Reshaping an antibody against an NTF2 family protein

The starting design is an antibody Fv, with heavy (HC) and light (LC) variable domains, that sits across the strands of a nuclear transport factor 2 family protein from Actinomycetes. Nothing here is measured in a lab: structures and outcomes alike come from computer prediction.

Target: MLEHVPDLTFELVSLRVGEDFWVVQWKVTGTSASGAGVNVDLADFVLVENGAVKEKHSYVDGVAMQAALAPAEGAS

Starting design: VH: EVQLQQSGAELVKPGASVKLSCKASGYNFTKGLIHWVKQRPGQGLEWIGLIVPQDGKAYYNEKFKTRATLTVDKSSSTAYMQLSSLTSEDSAVYYCARDYLLRGYFRLDVWGTGTTVTVSS VL: QIVLTQSPALMAASPGEKVTITCSVSSSASSEYFHWYQQKSETSPKPWIYGASNLASGVPIRFSGSGSGTSYSLTISSLEAEDAATYYCQQTLGSRATFGGGTKLEIK

Predicted starting complex, target first:
Amino acid sequence: MLEHVPDLTFELVSLRVGEDFWVVQWKVTGTSASGAGVNVDLADFVLVENGAVKEKHSYVDGVAMQAALAPAEGAS
Amino acid sequence: EVQLQQSGAELVKPGASVKLSCKASGYNFTKGLIHWVKQRPGQGLEWIGLIVPQDGKAYYNEKFKTRATLTVDKSSSTAYMQLSSLTSEDSAVYYCARDYLLRGYFRLDVWGTGTTVTVSS
Amino acid sequence: QIVLTQSPALMAASPGEKVTITCSVSSSASSEYFHWYQQKSETSPKPWIYGASNLASGVPIRFSGSGSGTSYSLTISSLEAEDAATYYCQQTLGSRATFGGGTKLEIK
């Protein structure tokens, strides 16, 4: 998904830890191939059961991500 | 340079309590976890618990849950562990260690130098 | 309830030999939460291998890690004297962590 952002950086914004789960909030930044700034929110939810990861879900601001990855609409 | 500075050695009597400190520097204290680990002389590492500095929630190994209390002071970037009802089995080095989520991996990437607690009568 | 069992508890090997240390987990684990630490006498543990196979900063390339599910290993391709230490495996899962019992590696 983000392979077209060579300078991609994940900044940890917050970490919430429950007994059997955790949620990590990331700020994902970089520069797309078209030169547009990538600046999107991403969250990971992880559920643990019996000492193993049962579920792992990643949620990203899809509108912002699609806009950042879209081809440029014309010269600069 | 991320550092965890631990308080000095403690000599205490059986039945007493001890409160150990772990002062963090070089990073945003609220963006990591602090674990506490016990190691008796010549023995392995034993996990005591961890605290989430962002909200103060603590989680414990069941073995220590009734005697250990983990707290933080965000204004001084310091984590604390109080251990009560001490016995000779509690004579050990106690480490604090940072769990900082790097590249999606939870791991203990920075360790304090340890605090030696000696329980003697 | 998760138990990490290291094998062997103690071993000795000569410089230049290949060394393999194992760690088994009582239930299947995600390798990304599985780690190794090196501890030398009278010092704090050092991060060594994280996510089963990634070397921590400064770790010589003669070290490697592998494994998945319930079986993980740390390998030294050609033992050097400075590798004498105790190695611990560990699993971290958010609110919980568990260490293996350790493997003490000595030089013959």

Numbering runs sequentially along each chain, not by an antibody scheme, and residues without an HC or LC tag belong to the target. The HC follows the stretch from Leu12 to Glu19 and reaches Trp22, Val24 and Trp26. The LC shares Trp22 and covers the turn at Asn50 and Gly51. Each candidate is built on, and compared with, the best design so far, the incumbent.

HC Leu33 rests on Leu15 and Val17, while HC Gln54 and HC Tyr59 hydrogen-bond to the backbones of Leu15 and Val17, respectively. Is HC Leu33→Tyr, Gln54→Lys and Tyr59→Arg positive, negative or null for predicted affinity? Strongly negative, most likely. No reliable pose emerges. Crowding a hydrophobic patch and disturbing two backbone bonds could both contribute.

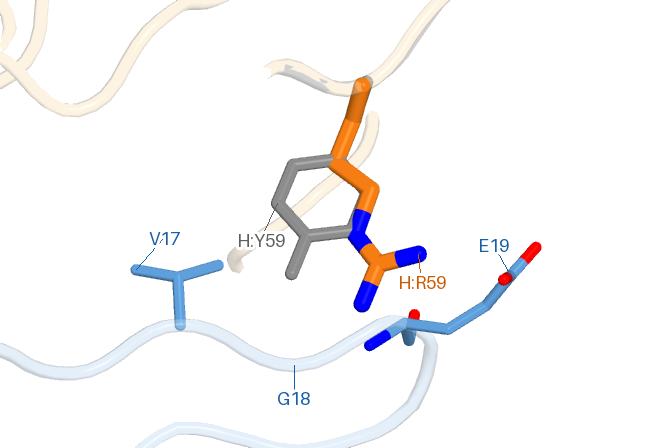
HC Tyr59→Arg, overlaid on the earlier pose near Val17, Gly18 and Glu19, with the old side chain gray, the new one orange and target residues blue. Only one of the repeated predictions is pictured each time, with dashes for its possible hydrogen bonds; only those that persist from model to model count as bonds in the text.

Consider HC Leu33→Trp, at that same hydrophobic contact, with LC Ser30→Phe, where the serine grazes Val53. Does predicted binding drop? Yes, steeply. Again the complex cannot be placed with confidence, perhaps because one or both rings are too bulky.

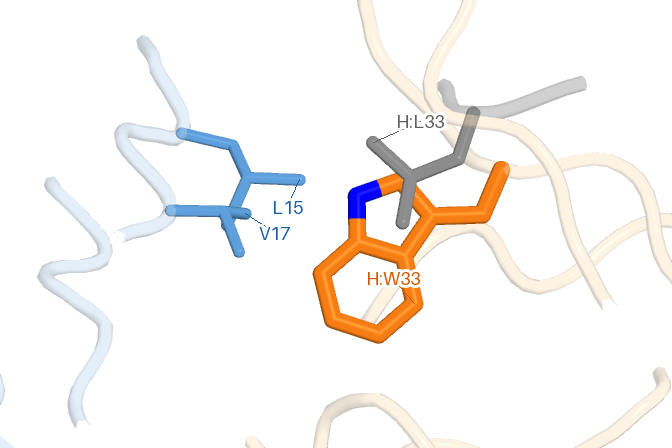
HC Leu33→Trp beside Leu15 and Val17.

HC Tyr59 lies along Val17 to Glu19, and LC Leu93 against Trp22, Val48 and Gly51. What would you expect from HC Tyr59→Phe with LC Leu93→Pro? Expect much weaker binding, with no dependable pose. Phenylalanine lacks the hydrogen-bonding hydroxyl, and proline constrains a loop while offering less greasy surface; either might be responsible.

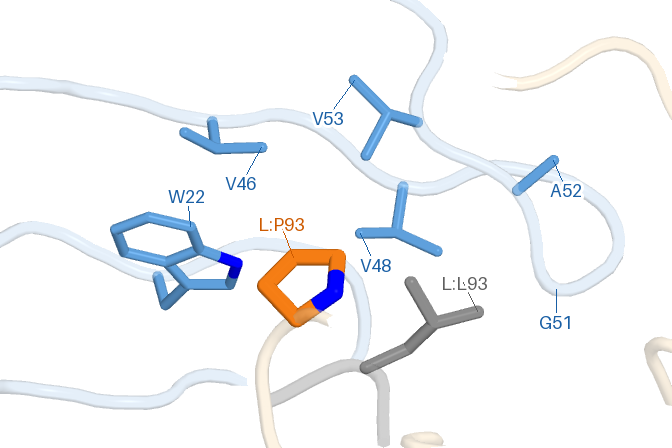
LC Leu93→Pro near Trp22, Val48 and Gly51.

HC Gln54 bonds to the Leu15 backbone, HC Lys57 has no steady partner, and HC Leu101 touches Val24 and Trp26. Might HC Gln54→Asn, Lys57→Tyr and Leu101→Asn make a weaker binder? Not weaker; stronger, the prediction says, and this becomes the incumbent. The pose shifts: HC Asn54 bonds to the Val13 backbone and HC Tyr57 lies against Arg16. HC Asn101 makes no lasting contact, but HC Leu102 and HC Arg103 take over Trp26, the arginine also reaching Phe10. The new seating plausibly explains the gain, though no single replacement can claim it.

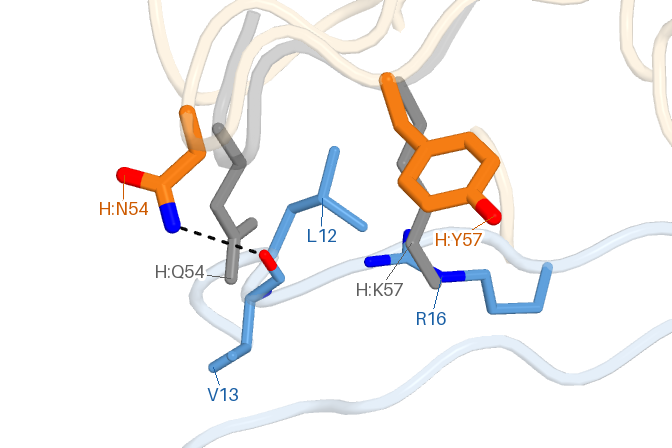
HC Gln54→Asn and Lys57→Tyr near Leu12, Val13 and Arg16, with the old binder overlaid on the new pose.

Next come HC Tyr57→Lys, at the Arg16 contact, HC Arg107→Gly, which has no regular partner, and LC Ala29→Val, at the edge of Gly51 and Ala52. Is complex formation favored or disfavored? Heavily disfavored in the model. HC Lys57 only brushes Leu15 and Arg16, and LC hydrogen bonds to Lys56 and Gly51 disappear. Lysine may suit a positive neighbor poorly, and glycine may loosen the loop.

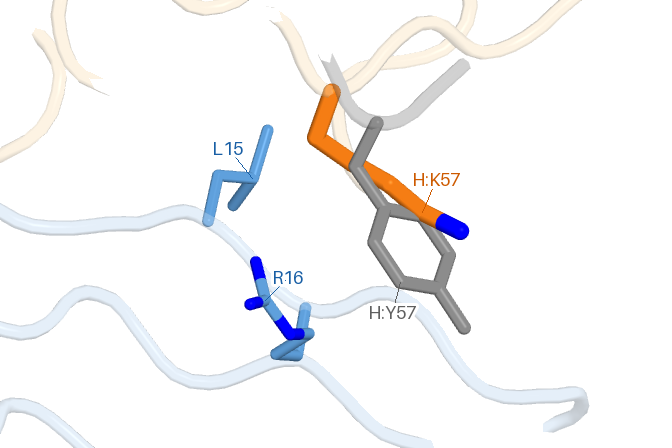
HC Tyr57→Lys beside Leu15 and Arg16.

HC Leu33 now touches Leu15, HC Leu102 covers Leu12 and Trp26, and LC Arg96 meets Val17. Are HC Leu33→Ile, HC Leu102→Met and LC Arg96→Tyr predicted to strengthen or weaken binding? Neither; it stays about the same, and the incumbent remains. The isoleucine moves to Leu12, the methionine skims Thr9 and the tyrosine finds no steady partner. New contacts on Leu15 from HC Leu50 and HC Tyr57 may compensate.

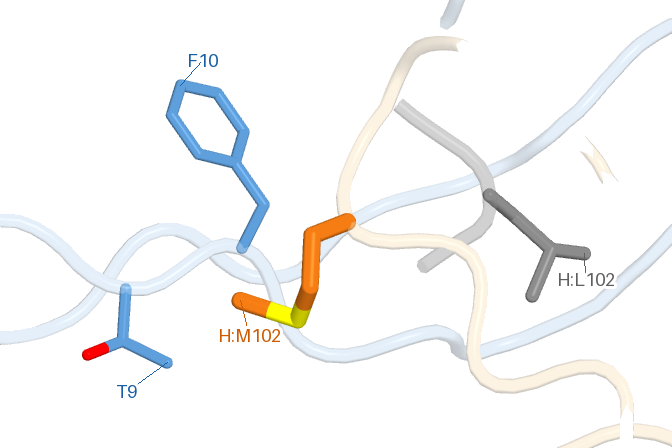
HC Leu102→Met near Thr9 and Phe10, with the old binder overlaid on the new pose.

How would you rate HC Leu33→Ile, at the Leu15 contact, paired with HC Ile34→Met, which makes no stable contact? Null for predicted affinity, most likely, so neither is kept. HC Ile33 again settles on Leu12 while neighbors cover Leu15, suggesting that a similar aliphatic side chain is tolerated here.

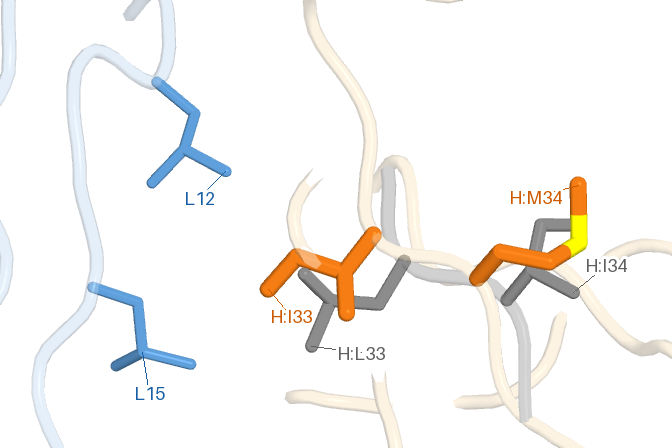
HC Leu33→Ile and Ile34→Met with Leu12 and Leu15.

HC Tyr59 touches Val17 and bonds to its backbone; HC Arg103 lies on Phe10 and Trp26 and forms a salt bridge with Asp44. Does predicted binding drop with HC Tyr59→Met and Arg103→Asp? Yes, it drops. Methionine keeps the packing without the bond, and aspartate loses all of arginine's contacts. A short acid seems ill suited to two aromatic rings and another acid.

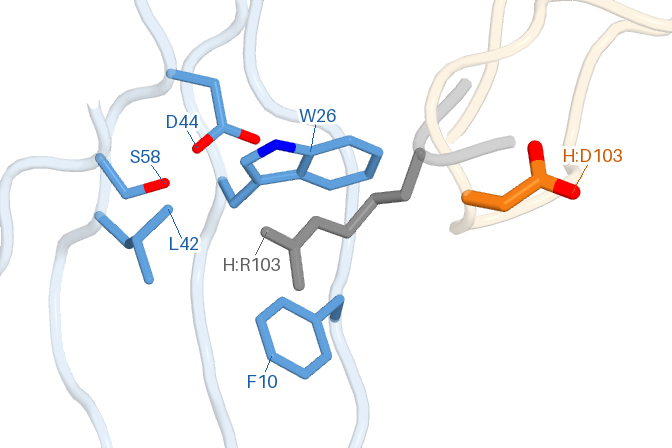
HC Arg103→Asp near Phe10, Trp26 and Asp44.

What would you expect from HC Arg103→Tyr, at that same site, with HC Thr30→Phe, where threonine just reaches Leu12? Expect weaker binding, likely. HC Phe30 adds little, and HC Tyr103 keeps Phe10 but gives up Trp26 and Asp44. A ring apparently cannot match arginine's combination of reach and charge.

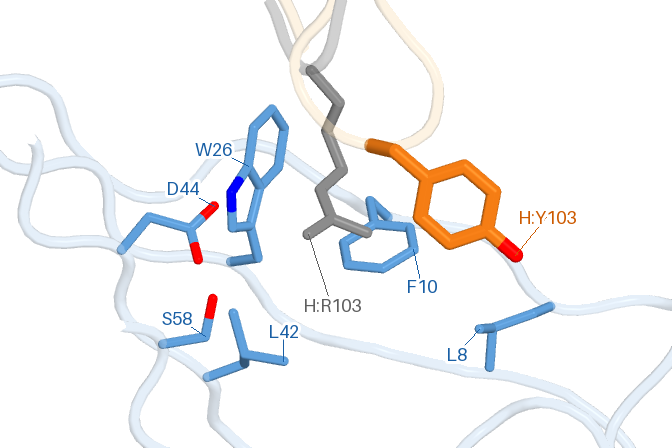
HC Arg103→Tyr near Phe10, Trp26 and Asp44.

LC Ser30 touches Val53 and bonds to its backbone, while LC Ser95 grazes Leu15. Would LC Ser30→Asn with Ser95→Gly make a weaker binder? No, a stronger one by prediction, and the new incumbent carries both. Asparagine keeps serine's contacts and glycine makes no steady ones, so neither site explains the gain directly. HC Leu50, Val52 and Tyr57 close onto Leu15, although HC Tyr59 loses its hydrogen bond; perhaps glycine lets the loops settle more snugly.

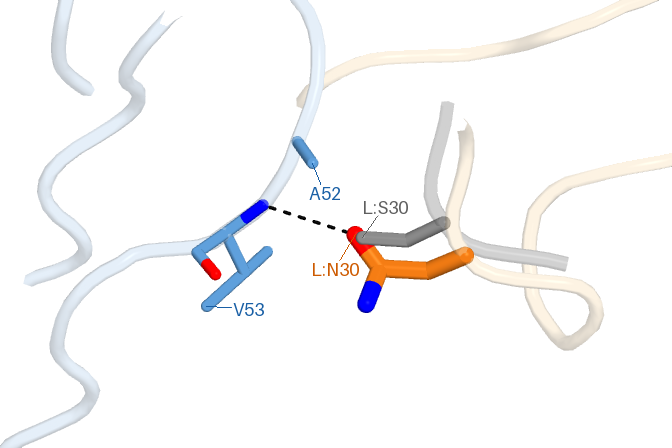
LC Ser30→Asn beside Ala52 and Val53.

HC Leu33 and HC Val52 both rest on Leu15, and HC Tyr59 on Val17. Is complex formation favored by HC Leu33→Pro, Val52→Ile and Tyr59→Glu? It is computed to be disfavored. Proline shifts to Leu12, isoleucine spans Leu12 and Leu15, and glutamate still meets Val17. However, LC Arg96 loses its hold on Val17 and the Gly18 and Glu19 backbones, which may account for the decline.

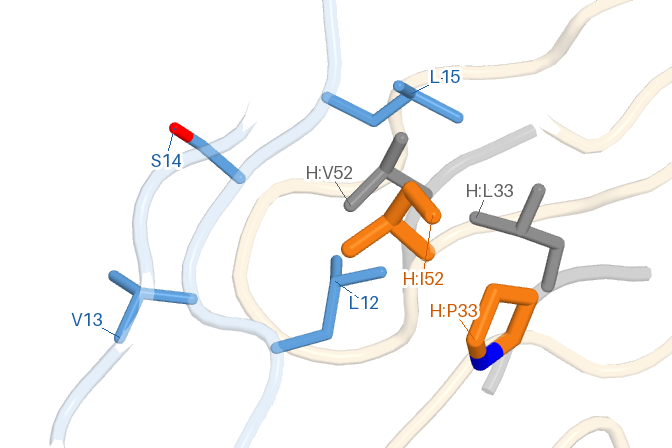
HC Val52→Ile and Leu33→Pro along Leu12 to Leu15.

HC Asn54 bonds to the Val13 backbone, LC Ser28 skirts Asn50 to Ala52, and LC Arg96 grips Val17 to Glu19. Are HC Asn54→Ile, LC Ser28→Asp and LC Arg96→Phe predicted to strengthen or weaken binding? To weaken it. Isoleucine and aspartate make only glancing contact, and phenylalanine keeps just Val17. Nonpolar side chains cannot supply the lost hydrogen bonds, a probable cost.

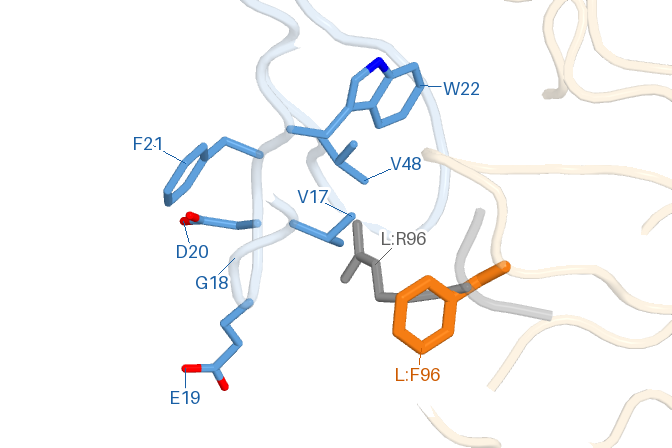
LC Arg96→Phe near Val17, Gly18 and Glu19.

HC Arg103 now also bonds to Ser58, and LC Tyr33 lies against Trp22 and Val53. Is HC Arg103→Trp with LC Tyr33→Met positive, negative or null? Sharply negative for predicted affinity. Methionine retains both partners, but tryptophan, touching Trp26 and Lys56, abandons Phe10, Asp44 and Ser58. LC Arg96 also lets go. Losing arginine's polar contacts is again a likely contributor.

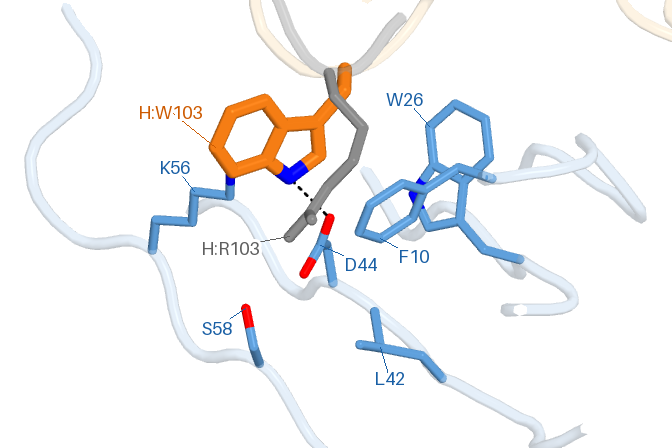
HC Arg103→Trp among Phe10, Trp26, Asp44, Lys56 and Ser58.

Take HC Asn28→Thr, which has no consistent partner, with HC Leu33→Ile at the Leu15 contact. Does predicted binding drop? No, it holds steady, and the incumbent stays. Threonine remains uninvolved, and isoleucine lightly touches Leu12 and Leu15. Neighbors covering Leu15 probably cushion the replacement.

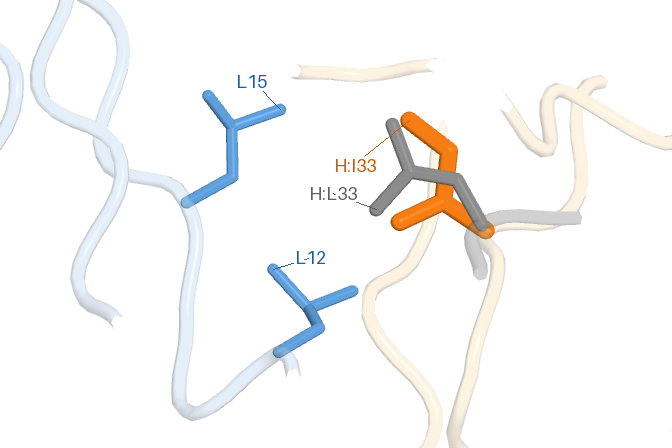
HC Leu33→Ile near Leu12 and Leu15.

HC Tyr59 rests on Val17, and LC Gly94 sits just off Leu15, Val17 and Trp22. What would you expect from HC Tyr59→Arg with LC Gly94→Arg? Expect far weaker binding. HC Arg59 keeps Val17, and LC Arg94 gains extensive packing plus bonds to the Gly18 and Glu19 backbones. Yet LC Arg96 leaves Val17, and LC bonds to Gly51 and Val53 vanish, suggesting that the added bulk displaces established contacts.

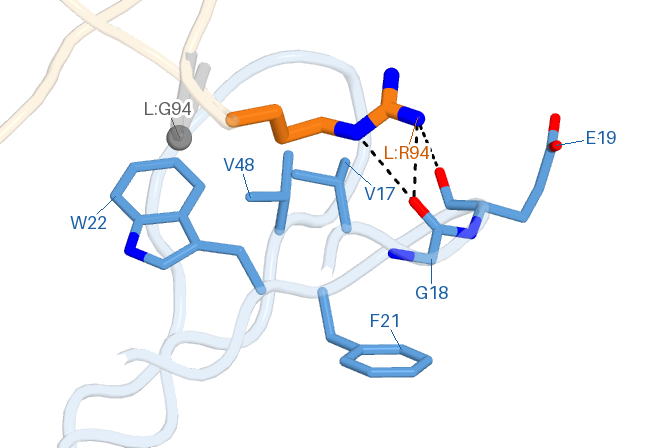
LC Gly94→Arg among Val17, Gly18, Glu19, Trp22 and Val48.

The best design overall carries HC Gln54→Asn, Lys57→Tyr and Leu101→Asn, plus LC Ser30→Asn and Ser95→Gly. It is predicted to bind far better than the start, with moderate confidence in its interface.

Final design: VH: EVQLQQSGAELVKPGASVKLSCKASGYNFTKGLIHWVKQRPGQGLEWIGLIVPNDGYAYYNEKFKTRATLTVDKSSSTAYMQLSSLTSEDSAVYYCARDYNLRGYFRLDVWGTGTTVTVSS VL: QIVLTQSPALMAASPGEKVTITCSVSSSANSEYFHWYQQKSETSPKPWIYGASNLASGVPIRFSGSGSGTSYSLTISSLEAEDAATYYCQQTLGGRATFGGGTKLEIK

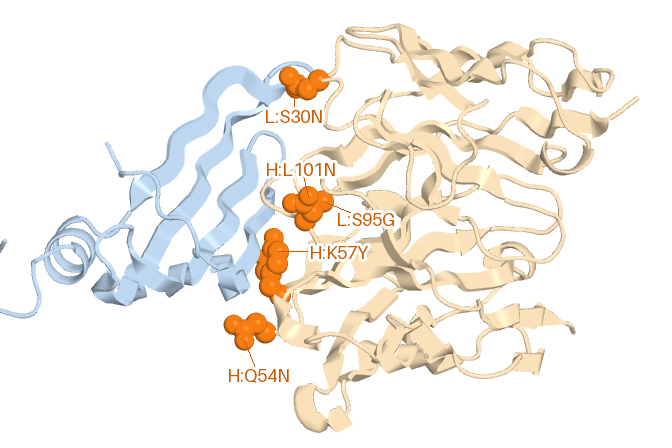
The final complex, target pale blue and binder pale orange, with side chains that differ from the start as orange spheres.

For this target, the predictions favor hydrophobic cover edged with polar contacts. Leu15 takes medium aliphatic side chains at HC 33, 50 and 52, with tyrosines at HC 57 and 59 along Arg16 and Val17. HC Leu102 covers Trp26, while HC Phe106, LC Tyr33 and LC Leu93 surround Trp22. Exposed backbone suits hydrogen-bond donors: HC Asn54 at Val13, LC Asn30 at Val53, and LC Arg96 at Gly18 and Glu19. HC 103 appears to want arginine, spanning Phe10 and Trp26 to reach Asp44.

Because replacements came in groups, the warnings are tentative. The predictions argue against large rings at HC 33, replacing HC Tyr59 or HC Arg103, lysine beside Arg16, and proline or added bulk at LC 93 and 94, respectively.